# Minibinder mutations against endoribonuclease YbeY

The target is YbeY from Erysipelotrichia, a bacterial endoribonuclease of a family involved in ribosomal RNA maturation.

Target sequence: MEITFTNTGPSGLNDYETIYHDLAVSAMALLKITAEYIIEVNLVSDEEIQAINKAYRGKDAPTDVISFAFLDSIETEVAIKGDVPRLLGEIMISYETAERQATKYGHSMQREMKFLFAHGILHLLGYNHETIDQEKVMFALQDQILDQEKK

The binding site spans a sheet, a neighbouring helix and adjoining loops. The binder is a 71-residue, three-helix miniprotein.

Starting sequence: SAVLKMMIRTARRMIEALQENLYATQKNVLKYLKFVQKFAKEEKLSEEEKKEVREIKKEAKKAIKEDKKKQ

The two are predicted to dock like this:
Amino acid sequence: MEITFTNTGPSGLNDYETIYHDLAVSAMALLKITAEYIIEVNLVSDEEIQAINKAYRGKDAPTDVISFAFLDSIETEVAIKGDVPRLLGEIMISYETAERQATKYGHSMQREMKFLFAHGILHLLGYNHETIDQEKVMFALQDQILDQEKK
Amino acid sequence: SAVLKMMIRTARRMIEALQENLYATQKNVLKYLKFVQKFAKEEKLSEEEKKEVREIKKEAKKAIKEDKKKQ
Repeated sequence: MEITFTNTGPSGLNDYETIYHDLAVSAMALLKITAEYIIEVNLVSDEEIQAINKAYRGKDAPTDVISFAFLDSIETEVAIKGDVPRLLGEIMISYETAERQATKYGHSMQREMKFLFAHGILHLLGYNHETIDQEKVMFALQDQILDQEKK
Repeated sequence: SAVLKMMIRTARRMIEALQENLYATQKNVLKYLKFVQKFAKEEKLSEEEKKEVREIKKEAKKAIKEDKKKQ
């Protein structure tokens, strides 16, 4: 498991590189995924993620997390052989939206930043929340990933 | 723009993977390139940044053309 980490915000946020690597390892272990992946994670401002959101989803507004999955299908993934790490996708997280959401929901900034990253990983792996049942599965997995990290 | 630099880095990684017959496909290289082009169109880019977008587009087209010849 490899993480490519970029932070356009305060240098204190650089601590999330190690936190996110450990969280990604835990998520893959929980899901019993043995394939080697690269995840690109970028911490950006509200202004930056607003521009990304407009380009990606046509919405000219900030959001908390955007994920861009690079793998097309299970058939394409099976056709790729060897131990070469694969780019799973790219996750953009607004550290400014995360801060507001942490305050709103009454938990730590770190808890919120970990939650958004876990959410992004599950999206890259093809989970969604279009139905109530899918939402329950996704939330349960996110909670399990965060609980395994125990601080 | 820091975001554009991240997008160009990612696009180049995908182009290289396509050239090396790894995980990238012509479809996902083009999909990501379209995303970069939409972002560039909405932003006020410097002339150097505009040049970078043109160059990555040329690199992608060349890589796809070469990938088709392997068929």

The target's sheet presents polar Thr4, Thr6 and Asn42, acidic Glu40 and Glu90, and aromatic Phe68. Its helix offers Ala51, Ile52, Ala55 and Tyr56, while its loops add Phe70, Asp72 and the stretch from Val84 to Leu87.

All structures and binding outcomes here are computed, and none has been checked by experiment. Each mutant is compared with the template, meaning the best design so far. Mutations always refer to the binder.

## p.Met6Phe and p.Met14Arg

This pair is predicted to be very harmful. In the template's first helix, Met6 lies against target Thr6 and Asn42, and Met14 against target Phe70. The mutant cannot be placed reliably. A rigid ring may crowd the sheet, or a charge may suit Phe70 poorly.

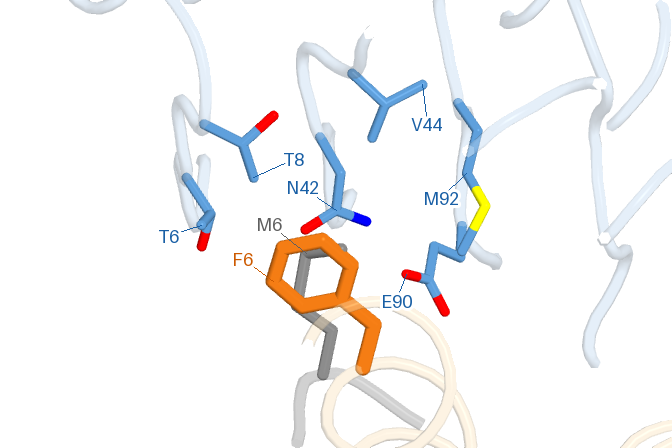
The p.Met6Phe site near target Thr6 and Asn42, with the old side chain gray, the new one orange and target residues blue. Only one of the repeated predictions is pictured each time, with dashes for its possible hydrogen bonds; the text goes by what most predictions agree on, which may be fewer bonds.

## p.Lys27Gln and p.Tyr32Gln

The mutant comes out far behind in the prediction, with no dependable binding mode. In helix 2, Lys27 only grazes target Asp72, whereas Tyr32 rests on target Phe68 and Phe70 and hydrogen-bonds to Glu90. Losing the tyrosine's ring and hydroxyl is the likelier cause.

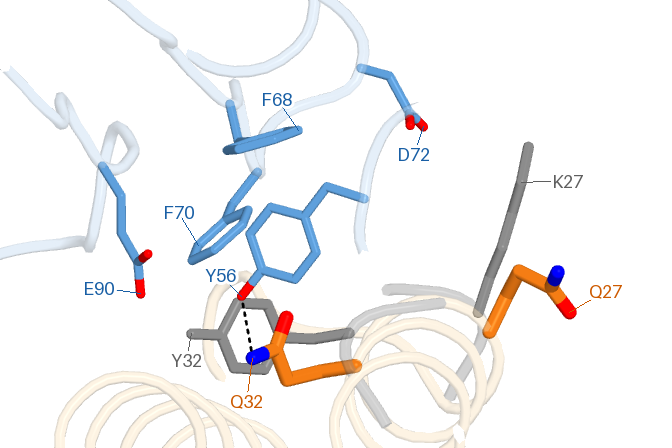
The p.Tyr32Gln and p.Lys27Gln sites with target Phe68, Phe70, Asp72 and Glu90.

## p.Arg13Leu, p.Tyr23Asn, p.Thr25Asp and p.Tyr32Ile

This set badly underperforms in silico, and its placement is uncertain. It removes Arg13, which hydrogen-bonds to target Thr4 and forms a salt bridge with Glu40, and loop residue Tyr23, which leans on target Arg86 and Leu87. It also removes Tyr32 and puts an acid near target Asp72. Any of these could contribute.

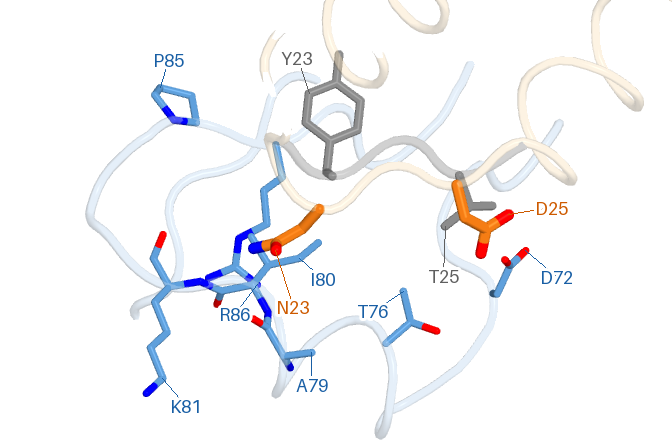
The p.Tyr23Asn and p.Thr25Asp sites, overlaid on the template's pose, with target Asp72 and Arg86.

## p.Val3Ile and p.Ala24Ile

Together these are expected to enhance affinity, and both enter the template. Ile3 keeps valine's contacts with target Glu48 and Ile52 and also reaches Val44. In the binder's loop, Ala24 has no stable partner, while Ile24 brushes target Phe70, Leu71 and Leu87. Both larger side chains plausibly cover more nonpolar surface.

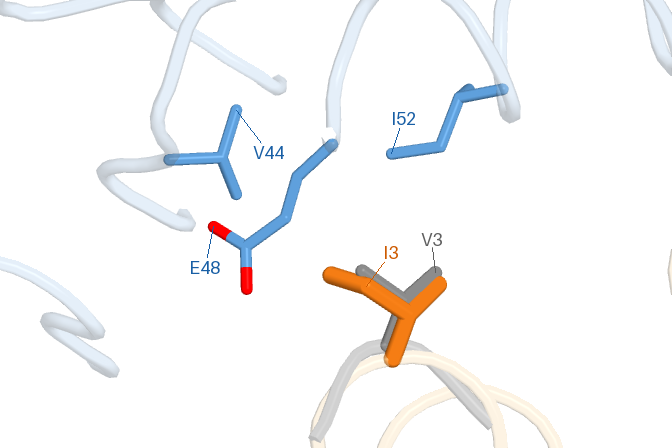
The p.Val3Ile site with target Val44, Glu48 and Ile52.

## p.Lys27Pro and p.Phe35Met

The pair is expected to reduce affinity. Binder Phe35 sits among target Ile52, Ala55, Tyr56 and Phe68. Methionine misses Ile52, and binder Phe39 and Arg13 lose packing too. A flexible chain may fill this patch less well than a ring, and proline, which loses the faint contact with target Asp72, may distort helix 2.

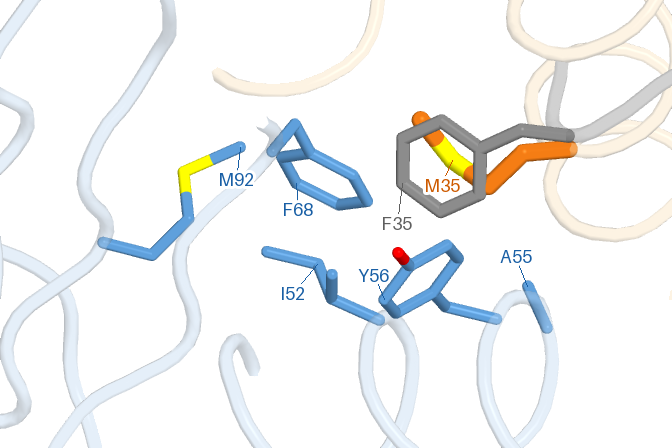
The p.Phe35Met site with target Ile52, Ala55, Tyr56 and Phe68.

## p.Thr10Glu and p.Arg13Thr

The prediction puts this mutant far behind, without a credible complex. Template Thr10 hydrogen-bonds to target Glu40 and Glu90, and Arg13 pairs with Glu40. Adding an acid while removing a positive charge probably makes helix 1 repel this acidic patch.

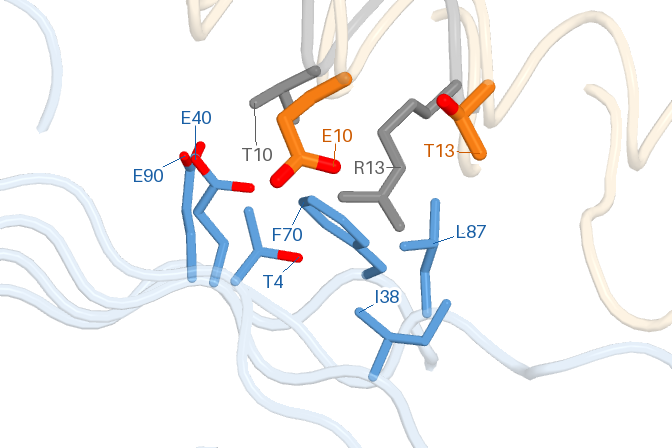
The p.Thr10Glu and p.Arg13Thr sites with target Thr4, Glu40 and Glu90.

## p.Ala17His

This mutation is predicted to be helpful and is carried forward. Ala17 in helix 1 scarcely reaches target Leu87, but histidine settles against it, apparently filling a gap. Binder Arg13 also gains a salt bridge to target Glu2.

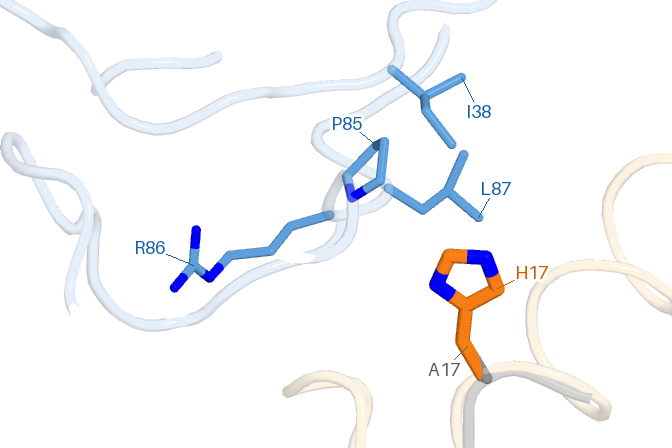
The p.Ala17His site with target Pro85, Arg86 and Leu87.

## p.Met7Arg and p.Arg13Met

A large reduction in affinity is expected. Position 7, previously without a stable contact, gains salt bridges to target Glu40 and Glu90. Met13, however, keeps only target Leu87, giving up polar links to Glu2, Thr4 and Glu40, and binder Met6 and Arg9 each lose a sheet contact. Positive charge elsewhere on helix 1 seems not to replace that at 13.

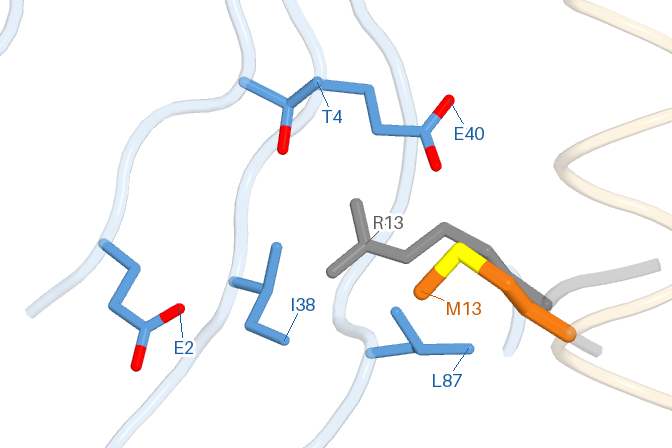
The p.Arg13Met site with target Glu2, Thr4, Glu40 and Leu87.

## p.Ile3Thr and p.Met6Lys

These are predicted to be harmless but bring no gain, so the template stays. Thr3 loses target Val44 but hydrogen-bonds to Glu48. Lys6 retains methionine's packing and adds a salt bridge to target Glu40, while binder Arg9 loses its bond to target Thr6. Gains and losses appear to cancel.

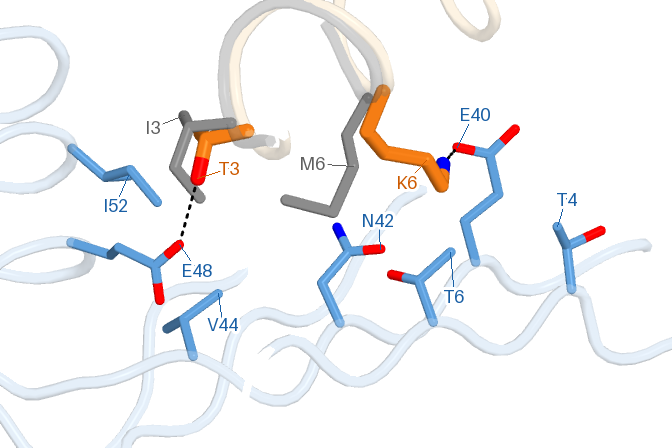
The p.Met6Lys and p.Ile3Thr sites with target Thr6, Glu40, Glu48 and Ile52.

## p.Leu22Asn

In silico, this mutant severely underperforms. Leu22 in the binder's loop makes a hydrophobic contact with target Val84, and with asparagine no trustworthy complex emerges. A polar amide may be a poor substitute in this version of the loop.

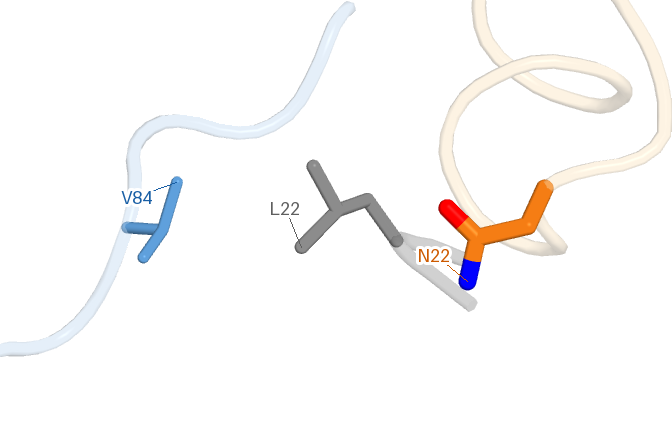
The p.Leu22Asn site, overlaid on the template's pose, with target Val84.

## p.Arg13Lys, p.Leu22Asn, p.Tyr23Gly and p.Glu42Asn

The combination comes out ahead in the prediction and becomes the template. Lys13 preserves arginine's links to target Thr4 and Glu40, though not Glu2 or Leu87. Asn22 still touches target Val84 and hydrogen-bonds to the Pro85 backbone. Gly23 gives up tyrosine's hold on target Arg86, which binder His17 now contacts, and Ile24 settles onto target Phe70. Binder Asn42 lies against target Lys54, as the glutamate does.

Since p.Leu22Asn alone is predicted to be very harmful, context matters. Neighbouring glycine may let the loop bend to suit asparagine, although no mutant isolates that effect.

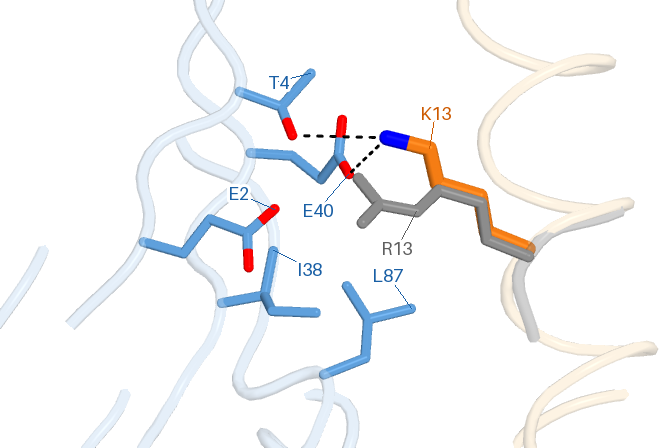
The p.Arg13Lys site with target Glu2, Thr4, Glu40 and Leu87.

## p.Lys13Tyr and p.Ile24Phe

These substitutions are expected to reduce affinity sharply. Tyr13 abandons target Thr4 and Glu40 for Leu87 and the Pro85 backbone, and binder Met6 and Arg9 lose target Thr6. Phe24 keeps target Phe70 and adds Leu87. The new contacts seemingly cannot make up for a looser hold on the sheet.

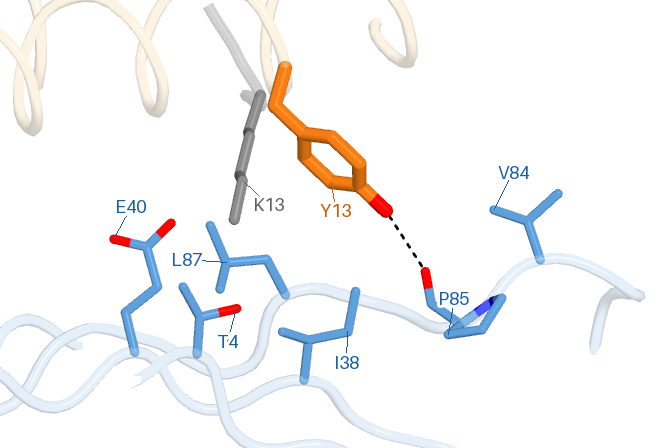
The p.Lys13Tyr site with target Thr4, Glu40, Pro85 and Leu87.

## p.Met6Ile, p.Leu18His, p.Gln26Ala and p.Asn28Lys

This mutant comes out about level in the prediction and is not kept. Ile6 covers target Thr6 and Asn42 as methionine does, and positions 18 and 26 have no lasting contact before or after. Binder Asn28 hydrogen-bonds to target Asp72 and the Phe70 backbone. Lysine makes a possibly even trade, forming a salt bridge with Asp72, touching Phe70 and bonding to the target's Ala69 backbone.

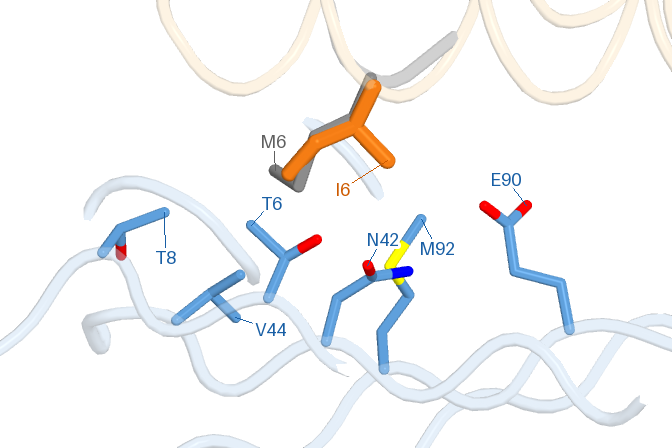
The p.Met6Ile site with target Thr6, Asn42 and Met92.

## p.His17Gln and p.Lys38Thr

Predicted affinity is essentially unchanged, and the template stands. Gln17 keeps histidine's contacts with target Arg86 and Leu87 and adds hydrogen bonds to the Pro85 and Leu87 backbone. Thr38, like lysine, rests on target Ala55. The new bonds may only repay the cost of displacing water.

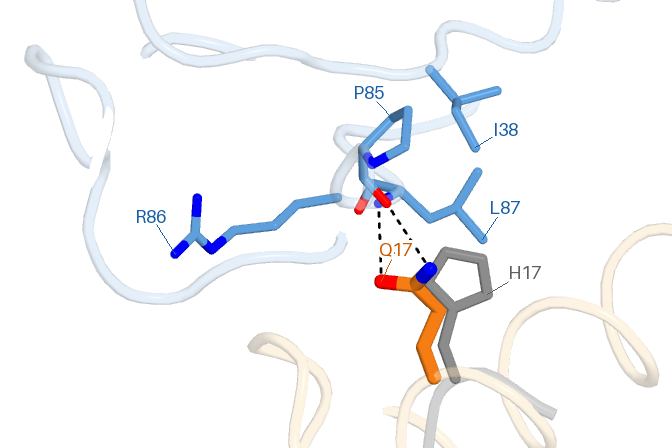
The p.His17Gln site with target Pro85, Arg86 and Leu87.

## p.Thr10Ile, p.Tyr32Ala, p.Phe39Val and p.Glu43Arg

This set is predicted to be highly harmful and yields no reliable complex. Template Thr10 and Tyr32 both touch target Phe70 and hydrogen-bond to Glu90, and neither replacement has a hydroxyl. Valine also shrinks the side chain covering target Ala51 and Ala55. Binder Glu43 only skims Ala51, so it is a less likely cause.

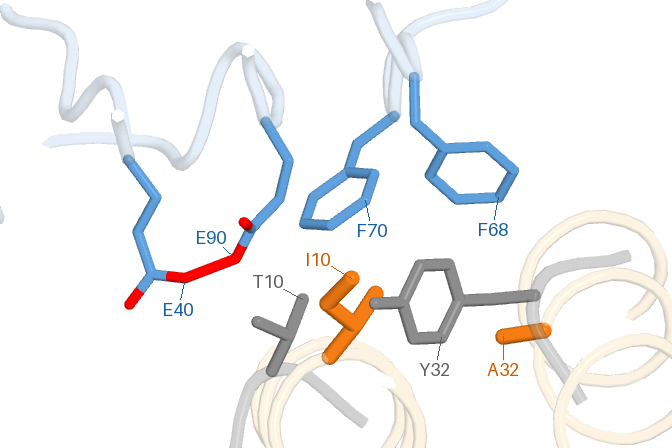
The p.Thr10Ile and p.Tyr32Ala sites with target Phe70 and Glu90.

## p.Thr25Ile, p.Asn28Met, p.Tyr32Asp and p.Phe35Leu

The mutant falls far behind in the prediction, with its position on the target unresolved. It sacrifices the hydrogen-bonding amide of Asn28 and the rings of Tyr32 and Phe35, while Thr25 is peripheral. Asp32 may additionally repel target Glu90.

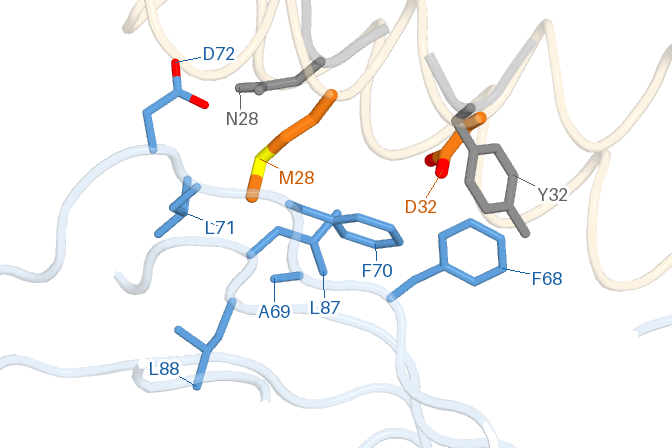
The p.Asn28Met and p.Tyr32Asp sites, overlaid on the template's pose, with target Phe68, Phe70 and Asp72.

## p.Met6Ile and p.Lys62Arg

This pair outperforms the template in silico and replaces it. Ile6 keeps methionine's partners, target Thr6 and Asn42, and position 62 in helix 3 has no stable target contact with either side chain. Binder Asn22 gains contact with target Arg86. The contacts do not clearly explain the gain, and p.Met6Ile also appears in an earlier neutral mutant.

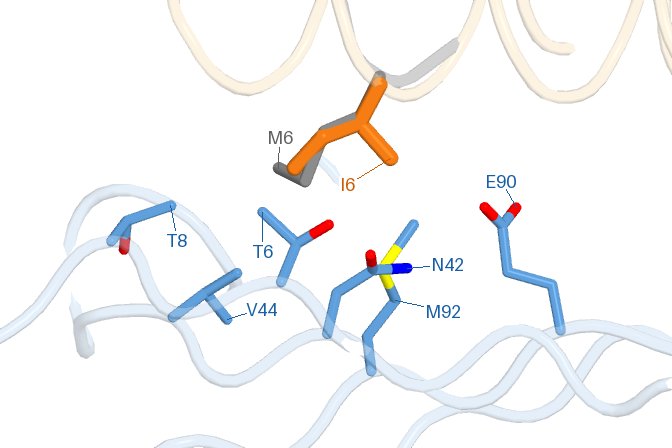
The p.Met6Ile site with target Thr6, Asn42 and Val44.

## p.Ile6Met, p.Lys13Arg, p.His17Ala and p.Glu49Asp

This mutant underperforms in silico. Met6 and Arg13 keep the main sheet contacts, and position 49 stays off the interface. Ala17 loses target Arg86 and nearly loses Leu87, while binder Arg9 loses its links to target Glu40 and Asn42. Removing histidine probably contributes, given its predicted benefit alone.

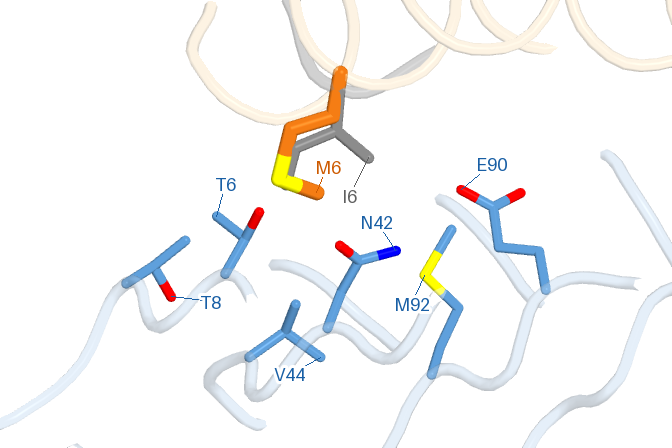
The p.Ile6Met site with target Thr6 and Asn42.

## p.Met14Glu and p.Phe39Leu

The pair is predicted to be strongly harmful, leaving no convincing binding mode. Glutamate puts a charge where Met14 meets target Phe70, and leucine may cover target Ala51 and Ala55 less well than Phe39. Their effects cannot be separated.

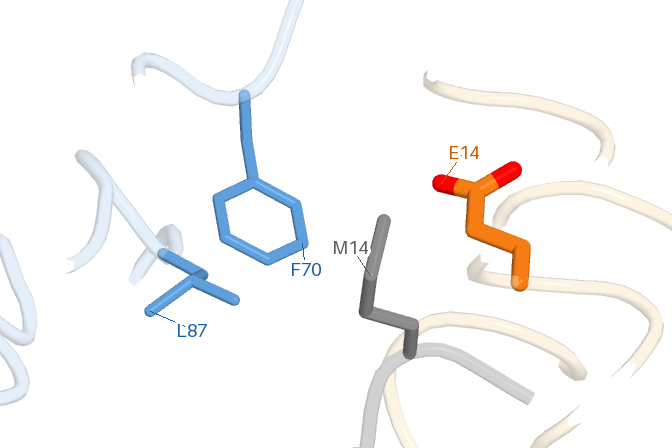
The p.Met14Glu site with target Phe70 and Leu87.

## The resulting design

The best design is the template produced by p.Met6Ile and p.Lys62Arg, which comes out far ahead of the start in the prediction and has a confidently modelled interface. It also carries p.Val3Ile, p.Arg13Lys, p.Ala17His, p.Leu22Asn, p.Tyr23Gly, p.Ala24Ile and p.Glu42Asn.

Final sequence: SAILKIMIRTARKMIEHLQENNGITQKNVLKYLKFVQKFAKNEKLSEEEKKEVREIKKEAKRAIKEDKKKQ

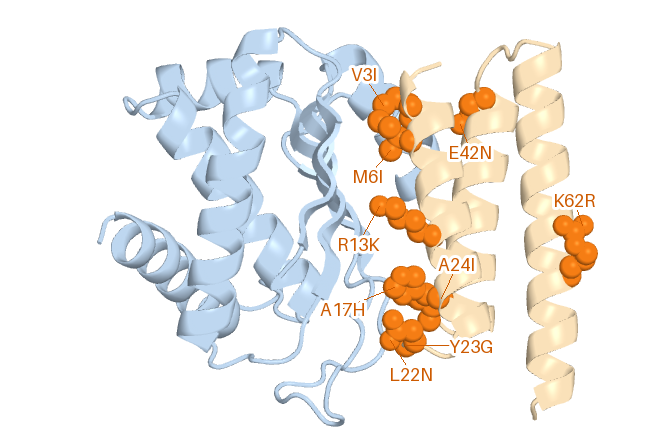
The final complex, with the target pale blue, the binder pale orange and side chains that differ from the start as orange spheres.

## What YbeY wants from a binder

On helix 1, the predictions favor lysine or arginine at 13 for target Thr4 and Glu40, supported by binder Arg9 and Thr10 on the sheet. Around these, they favor isoleucine at 3 and 6, methionine at 14 against target Phe70, and histidine or glutamine at 17 against target Leu87.

On helix 2, they favor Tyr32 spanning target Phe70 and Glu90, Phe35 and Phe39 along the target's helix, and asparagine or lysine at 28 for target Asp72. In the binder's loop, Ile24 suits target Phe70, while Asn22 is favored only in the combination that includes Gly23.

The predictions disfavor mutants that replace Tyr32, remove the charge at 13, put an acid at 10 or a charge at 14, or lose the rings at 35 and 39. These warnings come from combined mutations, so each position's share remains an inference.